Target, a STAS domain-containing protein from Leptotrichiaceae: MDNFLYAKLNNEYVFKICGKATMKNSKIFSDFVDDKINESEGISFDMSETTYMDSTFLGLVAKYSIDVKMNKGKSLVILNPSEEAYMFLKQTGIIKFIELISKEDISNYTEHISGNDFSNMDEKSKYILEMHEILMGLNEENEKVFKPVVDAMKKVIK

Starting minibinder: MSEELKYEMLKILVEQYEKGNPIYFQLVAQDLLNRYENHVGSNKLYFKIAKKVLNFLDSKDLKKVAEEIVEDMAKLLGVDLEKVMKEVEEEMQ

Structure prediction before any mutation:
Amino acid sequence: MDNFLYAKLNNEYVFKICGKATMKNSKIFSDFVDDKINESEGISFDMSETTYMDSTFLGLVAKYSIDVKMNKGKSLVILNPSEEAYMFLKQTGIIKFIELISKEDISNYTEHISGNDFSNMDEKSKYILEMHEILMGLNEENEKVFKPVVDAMKKVIK
Amino acid sequence: MSEELKYEMLKILVEQYEKGNPIYFQLVAQDLLNRYENHVGSNKLYFKIAKKVLNFLDSKDLKKVAEEIVEDMAKLLGVDLEKVMKEVEEEMQ
């Protein structure tokens, strides 16, 4: 089942990413995280049940890794990544900008994240473009791999 | 999506297939599907490819499934796969 859960632990938030995290559900996740990030001392993403991430969601993870480092002086924490999640994070180079932690199961995820998807195609296209540009900026191999996608998006947005 | 960009994206997909890079292959394949204008509803070939891409890393024969995805994607996009494969092979030498 594809969903997002969260828990507040002291002054930090842990967000659990279950199933597939993609452009179809990234906005719901990012809107909720954005609402909480400024009131917290740190955030963690629990990827123990993450089965798939596309380039848009990986760009979003990279965005938060940069944001947390710049604004809080900390690394974004990824808790208990599944084998699948680890492979995506490693290949895209995101692993260099995050902290991987193995921890005992956090079993009090009682809150479900819900929200609204994109209101229009222009908003959606700009969001996806932004996430790909962030991912491209991480290293030269990402730039080579994702440049045709970005070029295609820029032509449609015009 | 223009014909040139369909060609370029398929070329990147073929490059990841030839390099044996399964994570980039899956990510590019998914991006191609996301950019395909006619992905809604009733396109049987589109959904066939989408299912293979989502299950790709769990496949017992990654090379075979990747080859099937490349072939079906070229058909979906209307791109000459033999031309793309020839160019990729030449550039990787």

The target's site combines hydrophobic helix residues, including Leu58, Phe88, Val145, Phe146 and Val149, with polar Ser55 and His132 and a loop carrying Tyr52. The binder meets it mainly through helix 2, helped by helices 1 and 3. All structures and outcomes here are computed, with no measured affinities behind them. Each candidate is built on and compared with the reference, the best design so far.

What does L27V do in the binder's helix 2?

Prediction: Predicted affinity is much lower, and the starting design remains the reference. Leu27 rests against the target's Asp54, Leu58, Phe88 and Phe146, whereas the valine candidate cannot be placed reliably. Valine may be too short to fill this pocket.

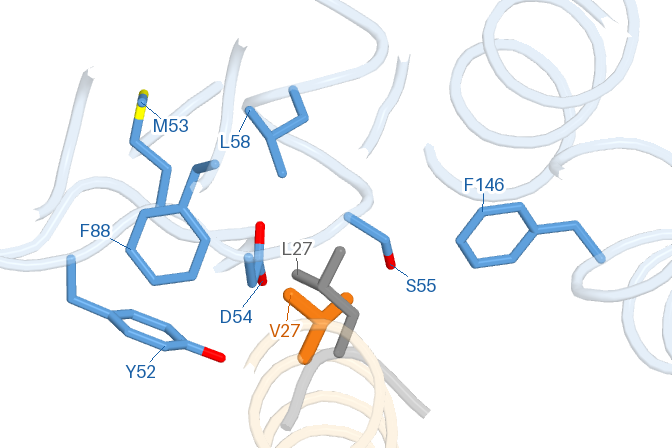
L27V near target Leu58, Phe88 and Phe146, with the old side chain gray, the new one orange and target residues blue. The close-ups each come from a single predicted structure, whose polar contacts are dashed; only those that persist from model to model count as bonds in the text.

What about L54R and D58Y together in helix 3?

Prediction: The pair gives much higher predicted affinity and is carried forward. Leu54 touched target Tyr52, while Arg54 has no consistent partner in this model. Tyr58 hydrogen-bonds to the backbone of target Thr51 and replaces a negative charge near target Glu84. Relieving that repulsion could help, but neither mutation is tested alone.

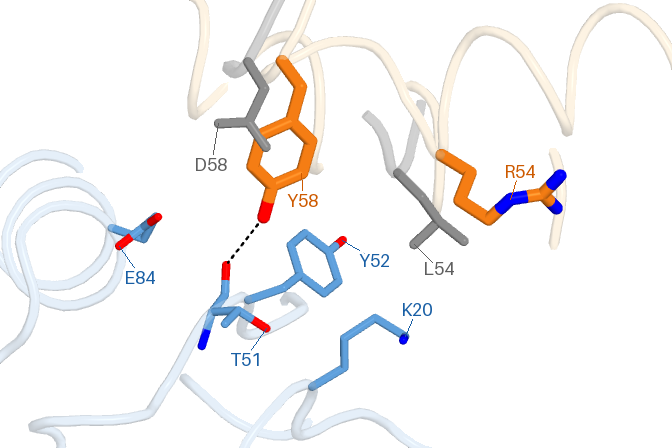
L54R and D58Y with target Lys20, Thr51, Tyr52 and Glu84.

How does F56Y, also in helix 3, fare?

Prediction: Predicted affinity is higher, so Tyr56 joins the reference. The mutation adds a hydroxyl, but neither ring keeps contact with the target, leaving the gain unexplained.

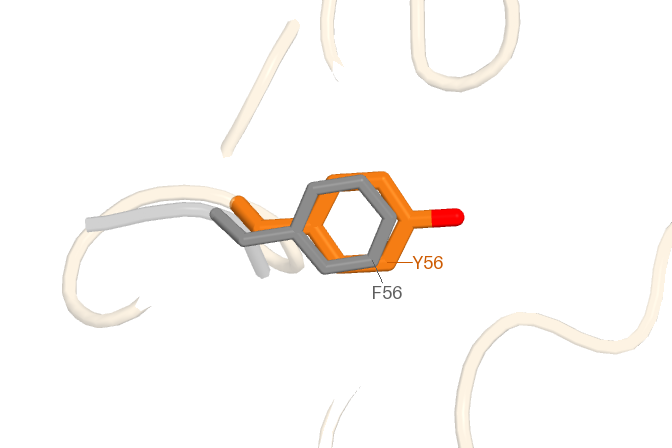
F56Y, with no target residue close enough to draw.

What follows from Q16E in helix 1?

Prediction: The candidate is dropped, with much lower predicted affinity. Gln16 grazes the target's Glu141 and Val145; Glu16 holds no contact, and the binder sits differently. Repulsion between the two glutamates is a possible cause.

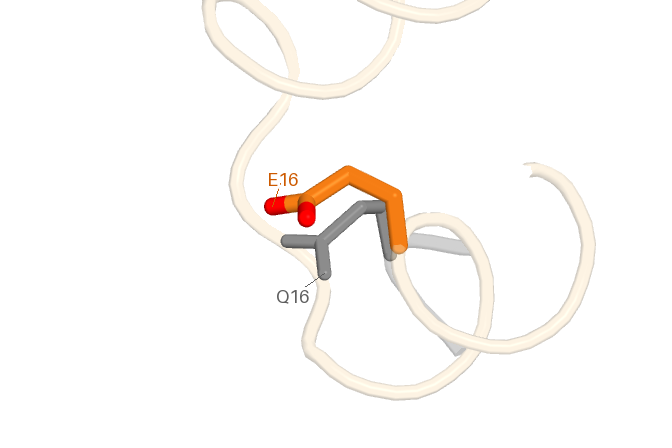
Q16E, with the old binder laid onto the new pose and no target residue near enough to draw.

What happens with V70L in helix 4?

Prediction: Higher predicted affinity makes this the new reference. Neither side chain engages the target, but helix 1 contacts shift. Binder Glu8 gains a salt bridge to target Lys155, and binder Gln16 settles against target Val145. Binder Ile12 moves from target Val145 to Val149, while binder Met9 leaves target Pro148 and Val149. The larger leucine may act by adjusting the binder's internal packing.

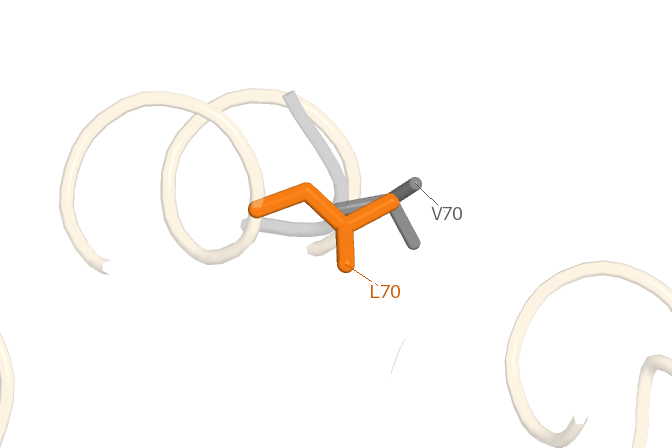
V70L, with no target residue within drawing range.

Does H39Y in helix 2 change anything?

Prediction: Predicted affinity is about the same, and His39 stays. Histidine has no regular target partner, while tyrosine hydrogen-bonds to target Ser125 and touches Val156. These added contacts bring no evident benefit.

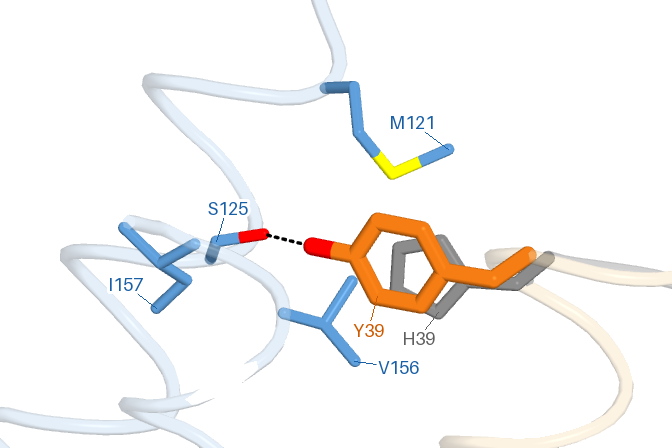
H39Y with target Met121, Ser125 and Val156.

How do Q26Y and Q30Y fare together in helix 2?

Prediction: Predicted affinity is far lower, so both glutamines stay. Both lie against target Tyr52, with Gln30 hydrogen-bonding to it and Gln26 also reaching target Phe88. The double tyrosine has no dependable binding position. Bulky rings may crowd the loop, though either mutation could be responsible.

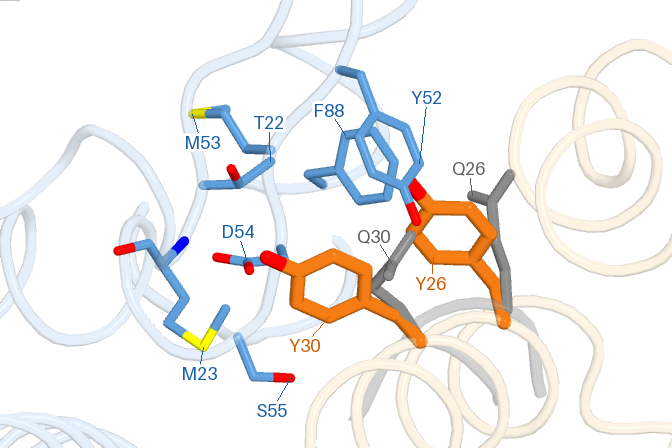
Q26Y and Q30Y laid onto the earlier pose, near target Tyr52, Asp54 and Phe88.

What does R54I do in helix 3?

Prediction: It leaves predicted affinity much lower, and arginine is retained. In the current reference, binder Arg54 lies against target Lys20 and Tyr52, but so does isoleucine, so local contacts do not explain the loss. Elsewhere, binder Glu8 loses its salt bridge and binder Lys19 approaches the like-charged target Lys144, which may contribute.

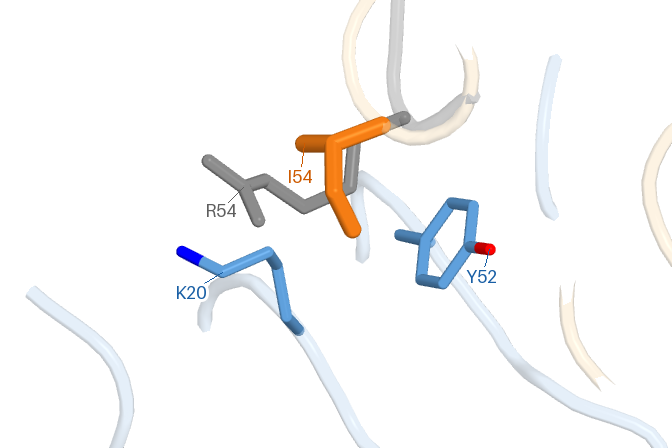
R54I with target Lys20 and Tyr52.

What about V28E in helix 2?

Prediction: Predicted affinity is far lower, and the reference stands. Binder Val28 meets target Val149; with glutamate, no trustworthy complex emerges. Burying a charge against this hydrophobic surface is probably costly.

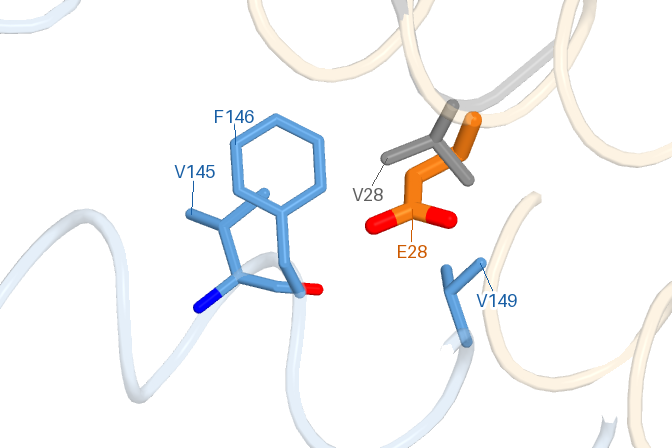
V28E laid onto the earlier pose, near target Val145, Phe146 and Val149.

How does Y58H in helix 3 compare?

Prediction: Predicted affinity hardly changes, and Tyr58 is kept. The tyrosine now touches and hydrogen-bonds to target Glu84. Histidine preserves the contact without the bond, suggesting that the bond matters little.

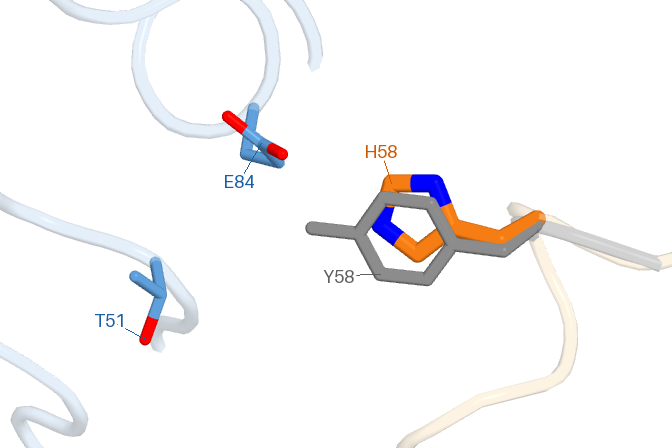
Y58H with target Thr51 and Glu84.

What comes of pairing Q26S with N38E in helix 2?

Prediction: The pair has lower predicted affinity and is set aside. Ser26 only brushes target Tyr52, where Gln26 covered both Tyr52 and Phe88. Asn38 contacts target Met121 and hydrogen-bonds to Lys124, whereas Glu38 merely skims target Met121 and Ser125. Binder Glu8 also loses its salt bridge. Either mutation could account for the decline.

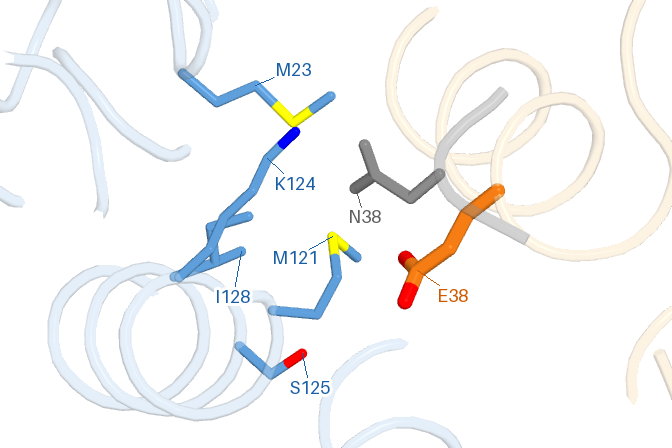
N38E with target Met121, Lys124 and Ser125.

And H39Y combined with Y58N?

Prediction: With predicted affinity roughly level, neither is adopted. Tyr39 adds contacts with the target's Met121, Ser125 and Val156, while Asn58 lets go of target Glu84 and binder Leu57 reaches target Phe88. Since H39Y alone is neutral, position 58 seems not to need a ring.

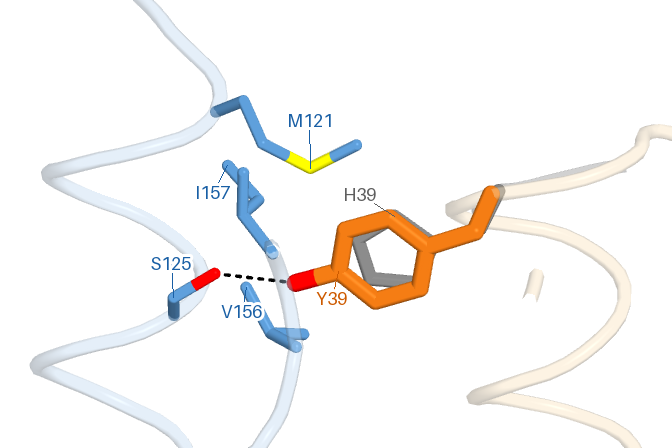
H39Y beside target Met121, Ser125, Val156 and Ile157.

What does N38T do in helix 2?

Prediction: Predicted affinity is lower, so Asn38 remains. Threonine still touches target Met121 but loses the contact and hydrogen bond with target Lys124; binder Gln16 also leaves target Val145. Glu38 lacks the same bond, which suggests that asparagine's amide suits this spot.

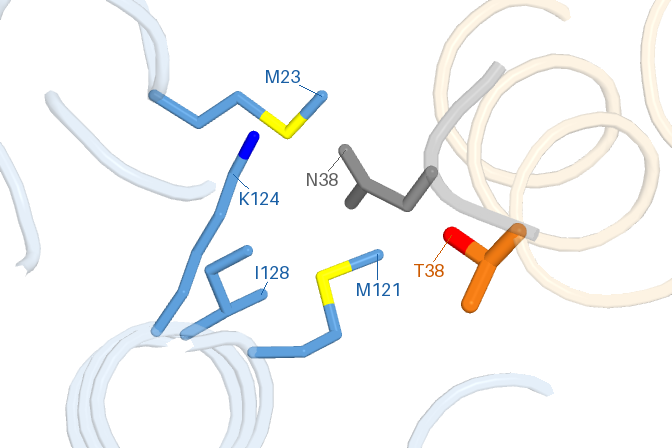
N38T with target Met23, Met121 and Lys124.

How does L27V fare on the current reference?

Prediction: Once again predicted affinity is much lower, and leucine stays. Leu27 occupies the same pocket by target Leu58, Phe88 and Phe146, and valine again leaves the binder's placement uncertain. The intervening gains apparently cannot make up for its shorter reach.

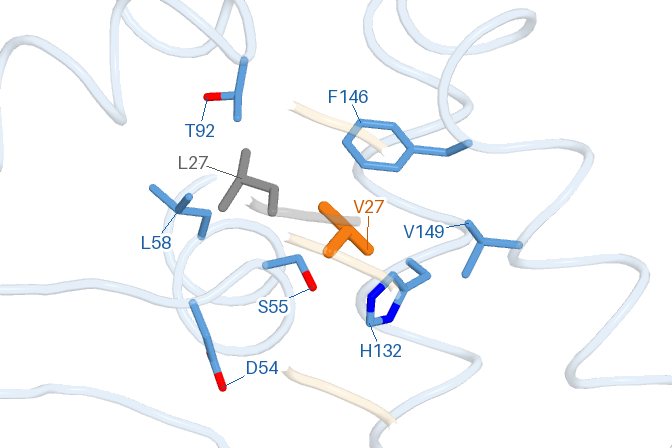
L27V laid onto the earlier pose, near target Asp54, Leu58 and Phe146.

What happens with R35M in helix 2?

Prediction: This candidate has higher predicted affinity and becomes the reference. Arg35 touches target Met153 and hydrogen-bonds to the backbone there and at Ala152. Met35 nestles against both, plausibly a better match for these nonpolar residues. Binder Leu5, Asn38 and His39 also gain contacts with target Lys155, Met23 and Met121, respectively.

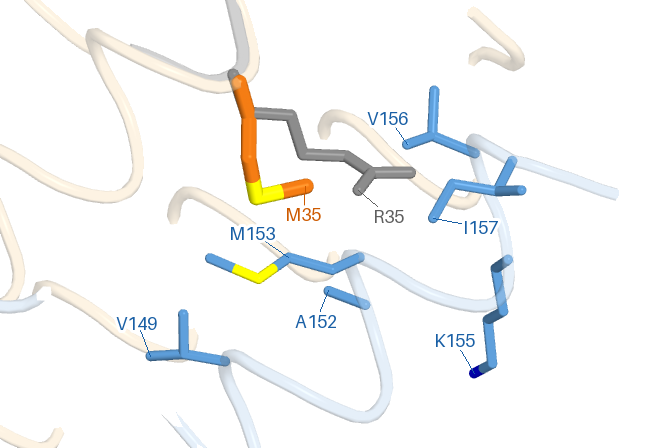
R35M with target Ala152, Met153 and Val156.

What is the effect of D31E in helix 2?

Prediction: Predicted affinity is essentially unchanged, and Asp31 stays. Both acids contact the target's His132, Val149 and Met153. The longer Glu31 loses the hydrogen bonds to target Ser55 and His132 and nears the like-charged target Asp54. The contacts do not explain why this is tolerated.

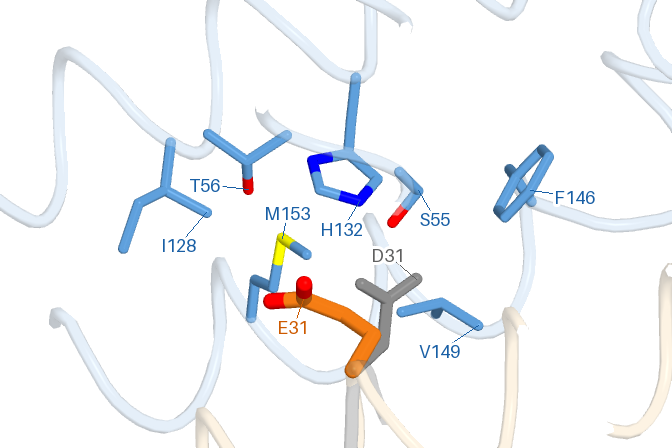
D31E with target Ser55, His132, Val149 and Met153.

The best design overall carries R35M, L54R, F56Y, D58Y and V70L, and its predicted affinity is much higher than the starting design's: MSEELKYEMLKILVEQYEKGNPIYFQLVAQDLLNMYENHVGSNKLYFKIAKKVRNYLYSKDLKKVAEEILEDMAKLLGVDLEKVMKEVEEEMQ

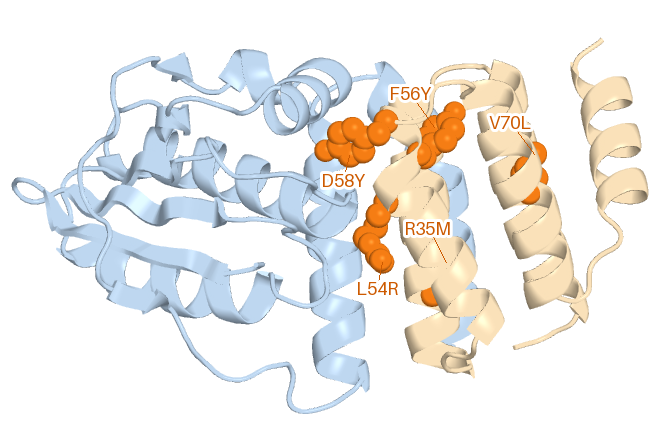
The final complex, with the target pale blue, the binder pale orange and side chains that differ from the start as orange spheres.

What does this target want from a binder?

The predictions favor a hydrophobic center on helix 2. In the confidently modelled final interface, binder Leu27 fills the pocket at target Leu58, Phe88 and Phe146, binder Val28 meets target Val149, and binder Met35 covers target Ala152 and Met153. Binder Ile23 and Tyr24 add contacts around target Gln91, though neither is varied.

Around that center, the predictions favor amides: binder Gln26 and Gln30 beside target Tyr52, and binder Asn38 beside target Lys124. They also prefer neutral glutamine to glutamate at binder position 16, arginine to isoleucine at 54, and Tyr56 and Leu70 outside the interface. Position 58 accepts tyrosine, histidine and apparently asparagine, 31 takes either acid, and 39 takes histidine or tyrosine.

The changes to avoid in the binder are shortening Leu27, putting glutamate at 16 or 28, placing tyrosines at both 26 and 30, and giving up the amide at 38. An extra hydrogen bond does not by itself promise higher predicted affinity.